Scientist: An arginine on a loop marks one side of this site on the chemotaxis protein CheW. The target sequence is: MAEKQYVIFKLGNEEYGVDIMNVKEISEYKPSVKVPNTPKFVDGIINLRGDITPIINLKKRFNLEETEINSDTRIIVIHVKNRQVGFVVDEASQVLRLSEENIEQAPELIAGVDKKYITGVGKLKDRIVLLLNLEEVLSDDEKEKIQHIQQNI

The starting minibinder is: NILKEAYKIVNSERKDAKDLRDDIAEILSKDDSEEAEQLLYDVSEIYLIINGGFNKILDKLEELIEEEEKQ

Co-folded model of the target and the binder:
Amino acid sequence: MAEKQYVIFKLGNEEYGVDIMNVKEISEYKPSVKVPNTPKFVDGIINLRGDITPIINLKKRFNLEETEINSDTRIIVIHVKNRQVGFVVDEASQVLRLSEENIEQAPELIAGVDKKYITGVGKLKDRIVLLLNLEEVLSDDEKEKIQHIQQNI
Amino acid sequence: NILKEAYKIVNSERKDAKDLRDDIAEILSKDDSEEAEQLLYDVSEIYLIINGGFNKILDKLEELIEEEEKQ
Repeated sequence: MAEKQYVIFKLGNEEYGVDIMNVKEISEYKPSVKVPNTPKFVDGIINLRGDITPIINLKKRFNLEETEINSDTRIIVIHVKNRQVGFVVDEASQVLRLSEENIEQAPELIAGVDKKYITGVGKLKDRIVLLLNLEEVLSDDEKEKIQHIQQNI
Repeated sequence: NILKEAYKIVNSERKDAKDLRDDIAEILSKDDSEEAEQLLYDVSEIYLIINGGFNKILDKLEELIEEEEKQ
């Protein structure tokens, strides 16, 4: 493998990356419609050109400080179990190319015991980027709850 | 309504671009070479840019259609 491309997104001042092959689209922010009895990190649903899309607030999911929605706010759309799911992020304007030599295993301090969604740390000169598998950010139980939202619409 | 016809045309082209990207990805996935894999990554990046452009046009058309219907 020569290089993989990652979509770079921000939560606060920290940079994260997701394998571009897993990204269906990057959408501008749209206000969501609340759905009762969903986890707090589920902001609701949007209608994305005919596709009802649950919206996950990553800062809430990660217990990070929430910031205002602005013109840089984006939704990264991926497939989870053949359904699309959107993730709200503060910015998603760059693609970064990383080779294996630029990717290291995440230090135990940041990965933790149960953080299987962290796939590595990208290092390029002046940048450190935490690489994620966004599908794995949701537990199996959480994926099930989100599927029920889509089925009941 | 001319705005709704424009929307249909742009949305059709957006879907065609996605189908083309998927077709290219299927062909390239059959080749194990580093060159084919790198091309697949490059095509995926180009597709996200193109899709973003179509979505921007569609968002503007939705706004204009909504404004027209308020009058």

How do they meet?

Colleague: The structures and every verdict on binding come from prediction, with nothing measured. That arginine, target R49, lies against binder R14, N55 and L58 and forms a salt bridge with binder D59. Further along the binder's second helix, Y41 rests on target K4, Q5, D19, I20 and M21, while binder D42 and E45 pair with target R97. Each mutant is compared with its parent, the best design up to that point.

Scientist: What do Q38N, Y41Q and L48E do in the binder's second helix?

Colleague: This mutant comes out far behind in the prediction, with no reliable placement. In the parent, Q38 hydrogen-bonds to target E3 and Q5, Y41 to target D19, and L48 covers target I20 and V23. Shortening the amide, removing the ring and putting charge beside nonpolar residues could each hurt.

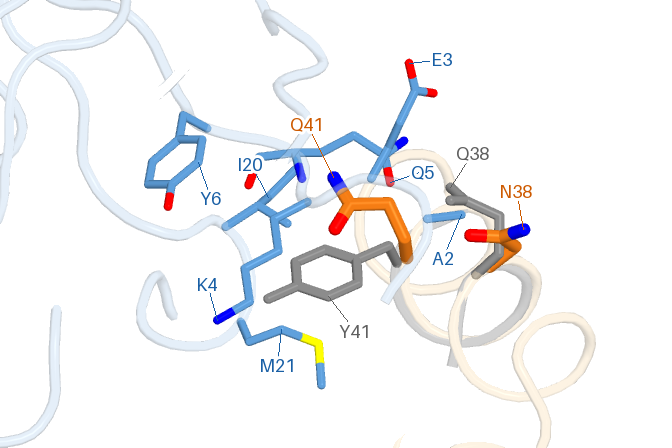
Binder Y41Q and Q38N, overlaid on the parent's pose near target E3, Q5 and I20, with old side chains gray, new ones orange and target residues blue. These views use one predicted model apiece and draw its polar contacts as dashes; only those that persist from model to model count as bonds in the text.

Scientist: And E37W, Q38H and D42H?

Colleague: They are strongly disfavored by the calculation, which finds no trustworthy pose. Binder E37 only grazes target K4, but D42 bonds with target Q5 and R97. Histidine cannot supply that negative charge, a plausible cost, though the other substitutions may share the blame.

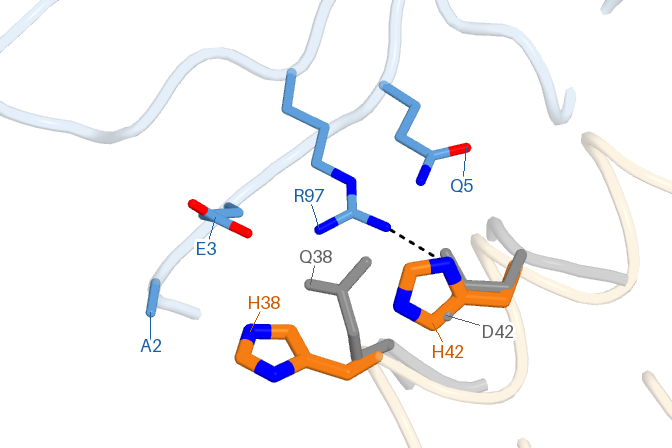
Binder Q38H and D42H near target E3, Q5 and R97.

Scientist: What about R14Y in the first helix, with L40M in the second?

Colleague: The pair comes out ahead in the prediction and becomes the parent. Binder R14 holds a positive charge next to target R49; tyrosine keeps the packing, presumably without the repulsion, and hydrogen-bonds to target E25. Binder M40 lies on target M21 as leucine does, and binder K18 gains a salt bridge to target E25. Tyrosine looks the likelier cause, but is not isolated.

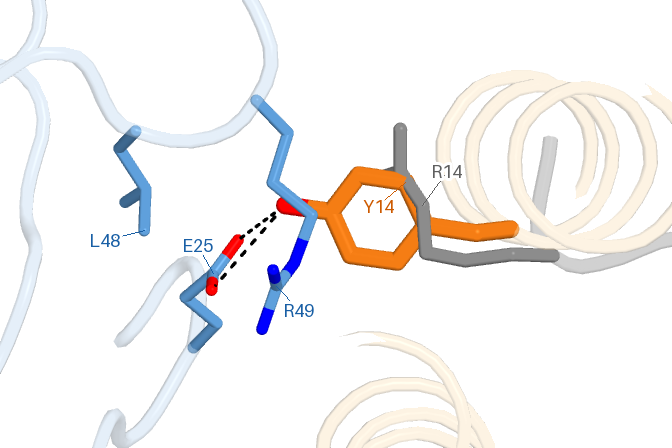
Binder R14Y beside target E25, L48 and R49.

Scientist: How do Y14N and L58F fare?

Colleague: That mutant is less likely to bind, by the model. Binder N14 hardly reaches target R49 and gives up the contacts with target E25, while F58 still leans on the arginine. Binder N55 also loses hydrogen bonds to both. Asparagine is probably too small to replace the ring.

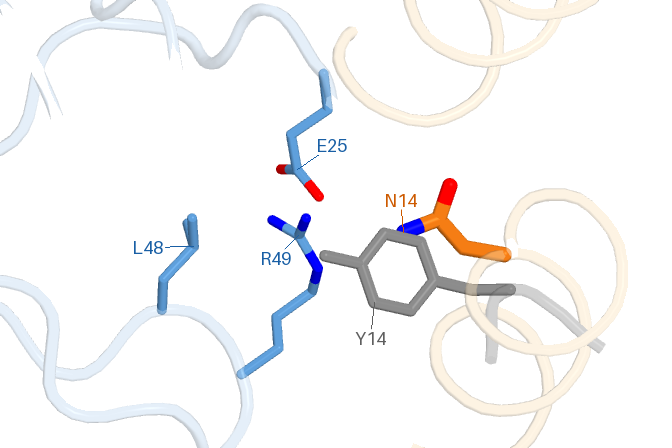
Binder Y14N beside target E25, L48 and R49.

Scientist: Suppose the substitutions are N55D and E62S.

Colleague: They are predicted to destabilize the complex greatly. Binder N55 hydrogen-bonds to target E25 and R49, whereas aspartate only brushes them, perhaps because it lacks the amide donor and repels the glutamate. Binder S62 also forfeits a salt bridge to target R49.

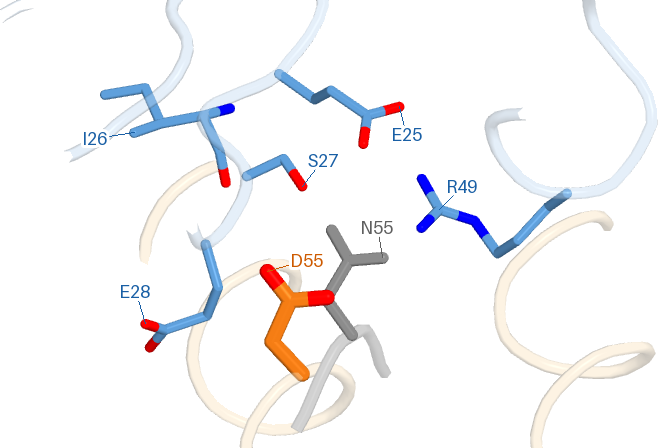
Binder N55D among target E25, I26, E28 and R49.

Scientist: What happens with K15R, K18L and E37V?

Colleague: The calculation disfavors them, so the parent stays. Binder R15 gains a bond to the target R49 backbone and a salt bridge to target D51. But L18 merely rests on target K24, dropping lysine's bonds to target E25 and Q84, and binder E45 loses its bond to target Q5. Binder V37 remains marginal. The losses seem to outweigh the gains.

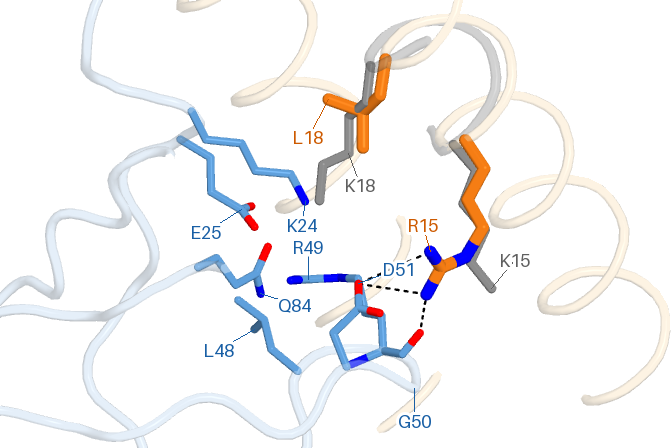
Binder K18L and K15R near target K24, E25, R49 and D51.

Scientist: And K18Y with D22Q?

Colleague: This mutant is favored by the calculation and takes over as parent. Binder Y18 lies against target K24 and H79 and hydrogen-bonds to the histidine. Salt bridges from binder K18 to target E25 and binder D22 to target K24 disappear, but so does the close approach of two lysines. Binder Y47 also gains a bond to the target K24 backbone. Aromatic packing and reduced repulsion may repay the lost ion pairs.

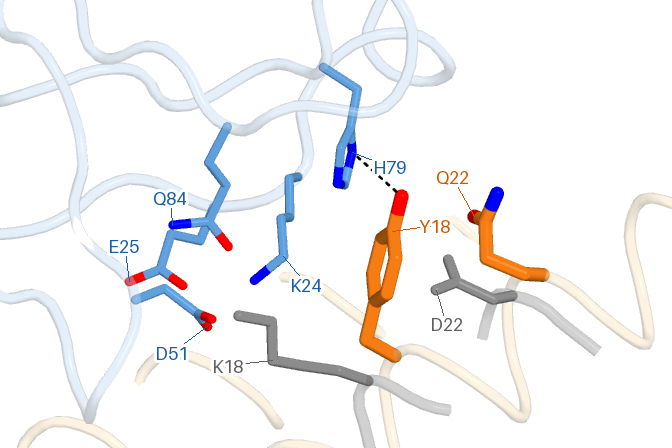
Binder K18Y and D22Q near target K24, E25 and H79.

Scientist: What comes of N51V and E66A?

Colleague: They come out about level in the prediction and are not kept. Binder position 51 only skims target E25 either way, and position 66 has no lasting contact, so there seems little to lose.

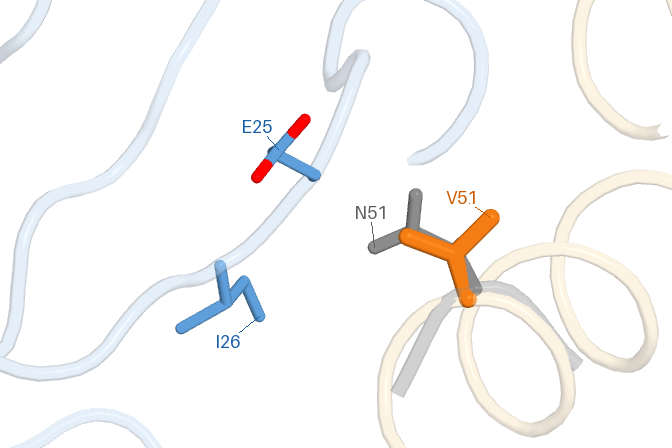
Binder N51V beside target E25 and I26.

Scientist: How about Y14H and Y41M?

Colleague: The mutant is much less likely to bind, by the model. Binder H14 scarcely meets target E25 and R49. Binder M41 shifts toward target E3 and R97, leaving target I20 and M21 and the hydrogen bond to target D19. Both positions appear to suit tyrosine's broad ring and hydroxyl, though their shares cannot be separated.

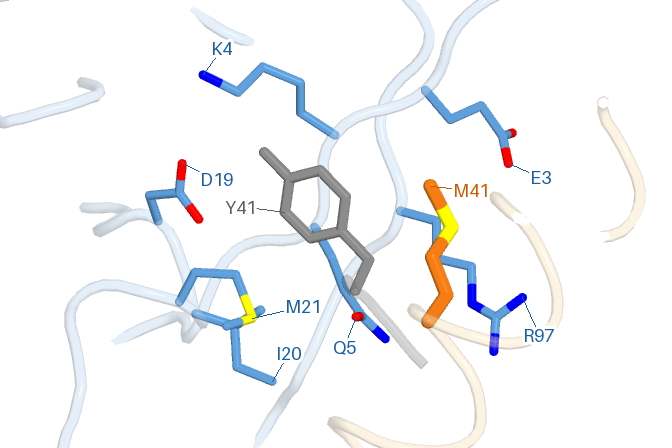
Binder Y41M among target Q5, D19, I20, M21 and R97.

Scientist: What do R21M and D59N do?

Colleague: They fall far behind in the prediction, leaving no dependable bound structure. In the parent, binder R21 donates hydrogen bonds to the backbone of target I20, M21 and V23, which a methionine side chain cannot do. Binder D59N also removes a charge paired with target R49. Either loss could matter.

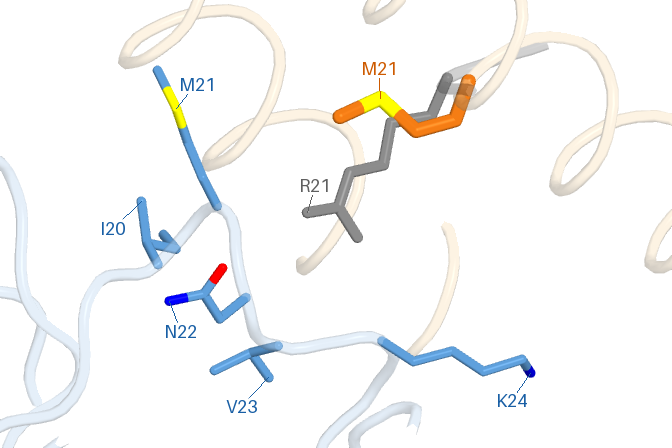
Binder R21M, overlaid on the parent's pose near target I20, M21 and V23.

Scientist: And R21K with Q38K?

Colleague: The calculation has no real preference, so the parent stands. Binder K21 keeps a bond to the target M21 backbone, suggesting that another positive donor can serve here. Binder K38 loses glutamine's contacts with target A2 and E3, at little apparent cost.

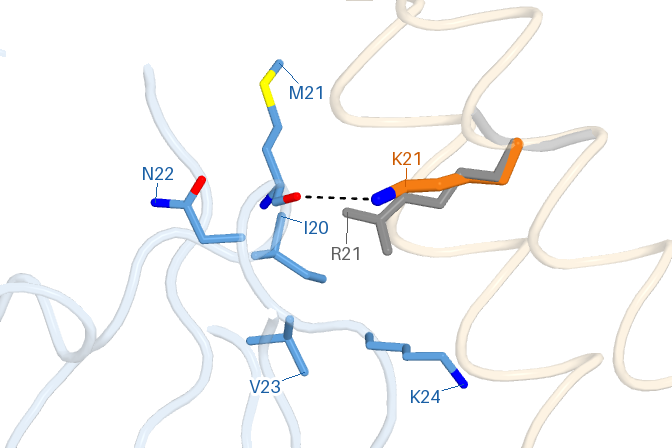
Binder R21K near target I20, M21 and V23.

Scientist: What about R21D and Y47F?

Colleague: These are predicted to destabilize the complex severely. Binder D21 lets go of the target backbone, and F47 lacks the hydroxyl that bonds to the backbone of target K24. Neither keeps a steady contact, which suggests that backbone recognition along this stretch matters.

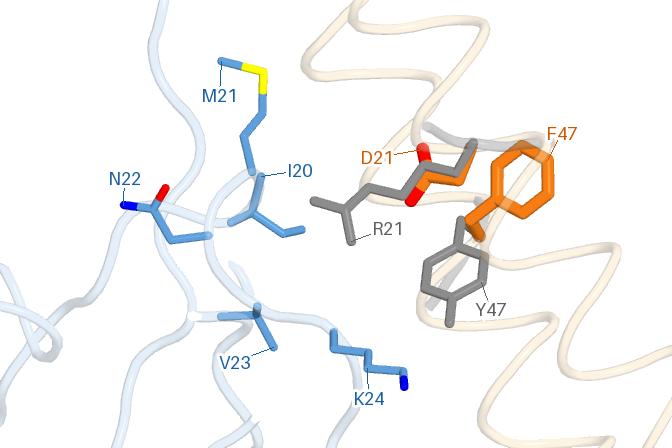
Binder R21D and Y47F near target M21, V23 and K24.

Scientist: How does a mutant with D16A, D32G and N51V compare?

Colleague: It is about as likely to bind as the parent, by the model, and is not carried forward. Binder V51 now sits against target E25 without evident benefit. Binder position 16, in the first helix, and position 32, in the loop, have no persistent target contact before or after.

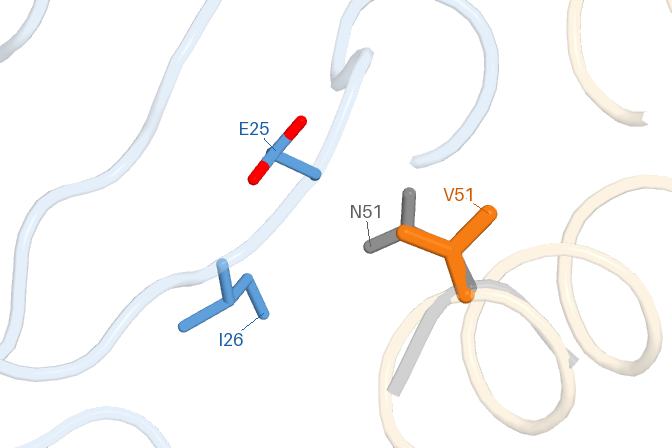
Binder N51V next to target E25 and I26.

Scientist: And Y47D with E69D?

Colleague: The calculation heavily disfavors them and cannot place the binder with confidence. Binder E69 has no stable contact in the parent, so suspicion falls on Y47D, which swaps a ring reaching the target K24 backbone for a short, charged side chain.

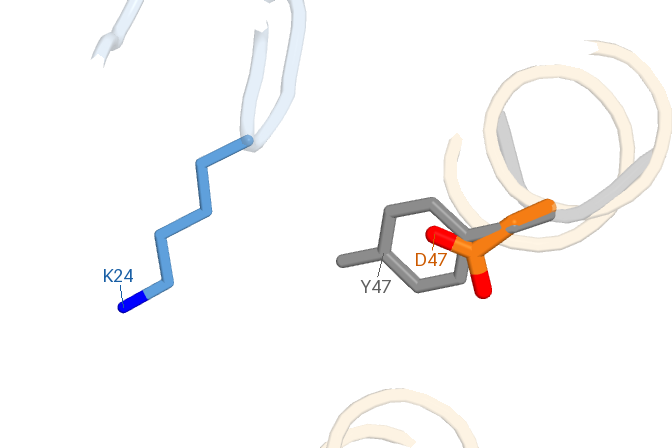
Binder Y47D with target K24.

Scientist: What if R21K comes with N51T?

Colleague: That mutant comes out far behind in the prediction. Binder K21 bonds only to the target V23 backbone, and T51 loses a faint touch on target E25 and I26. Since other mutants with K21 or V51 come out level, the contacts do not explain so large a drop.

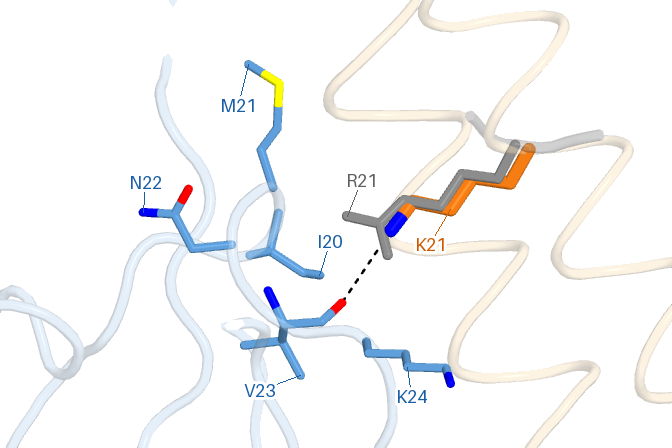
Binder R21K alongside target M21, V23 and K24.

Scientist: What do K15R, A25N and E26A give?

Colleague: They are predicted to stabilize the complex, and this mutant becomes the parent. Binder R15 keeps lysine's bond to the target R49 backbone and adds a salt bridge to target D51, while binder positions 25 and 26 make no steady contact. Arginine's broad charged group may help by reaching both partners. It is not isolated, however, and the same bridge does not rescue the mutant with K18L and E37V.

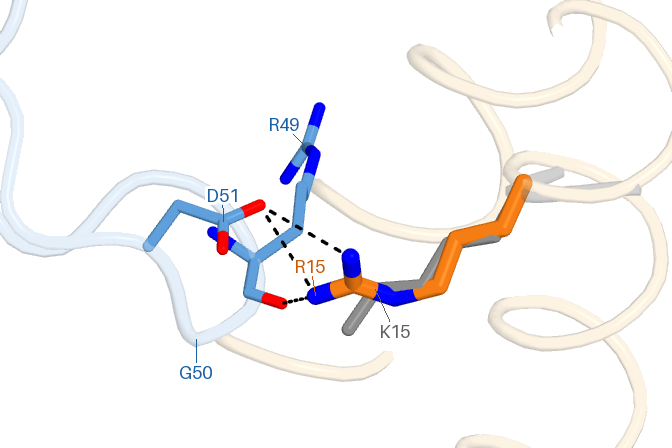
Binder K15R beside target R49, G50 and D51.

Scientist: And Y41K, N51R and E62W?

Colleague: By the model, this mutant is far less likely to bind, and no convincing pose emerges. It removes the ring lying on target I20 and M21 and an acid paired with target R49, and puts a long cation at a marginal position. Any of these might contribute.

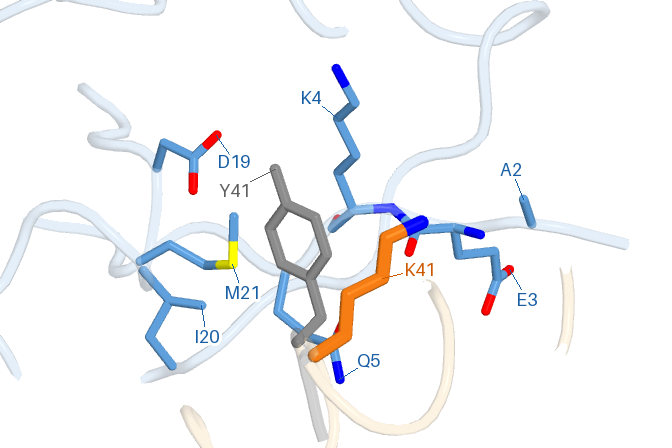
Binder Y41K, overlaid on the parent's pose near target K4, D19, I20 and M21.

Scientist: Which design is best overall?

Colleague: The one carrying R14Y, K15R, K18Y, D22Q, A25N, E26A and L40M. It comes out far ahead of the start in the prediction, with a confidently modelled interface. Its sequence is: NILKEAYKIVNSEYRDAYDLRQDINAILSKDDSEEAEQLMYDVSEIYLIINGGFNKILDKLEELIEEEEKQ

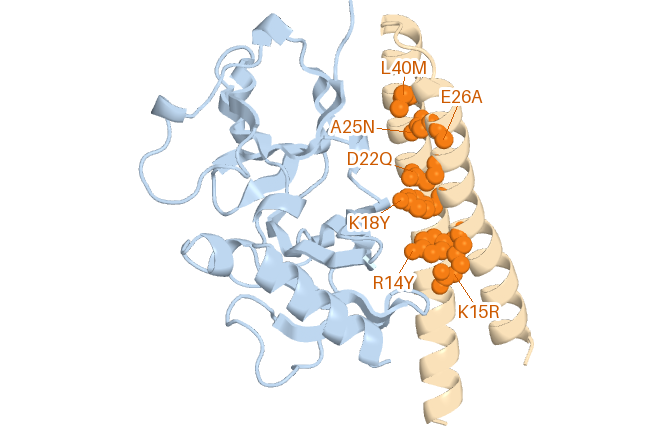
The final complex, with the target pale blue, the binder pale orange and side chains that differ from the start as orange spheres.

Scientist: So what does this target want from a binder?

Colleague: The predictions favor tyrosines that both pack and hydrogen-bond: binder Y14 at target E25 and R49, Y18 at target K24 and H79, and Y41 across target D19, I20 and M21. Nonpolar binder M40 and L48 cover target M21, I20 and V23, while binder R21 and Y47 bond to the neighboring target backbone.

Around target R49, they favor an amide at binder position 55 and acids at 59 and 62, with binder R15 reaching target D51. On the other side, binder D42 and E45 supply acids for target R97.

The substitutions come in groups, so individual roles remain inferences. Still, the predictions argue against replacing those tyrosines with smaller or charged residues, removing the donor at binder position 21, putting acids at binder positions 48 or 55, or taking acidic partners away from the target's arginines.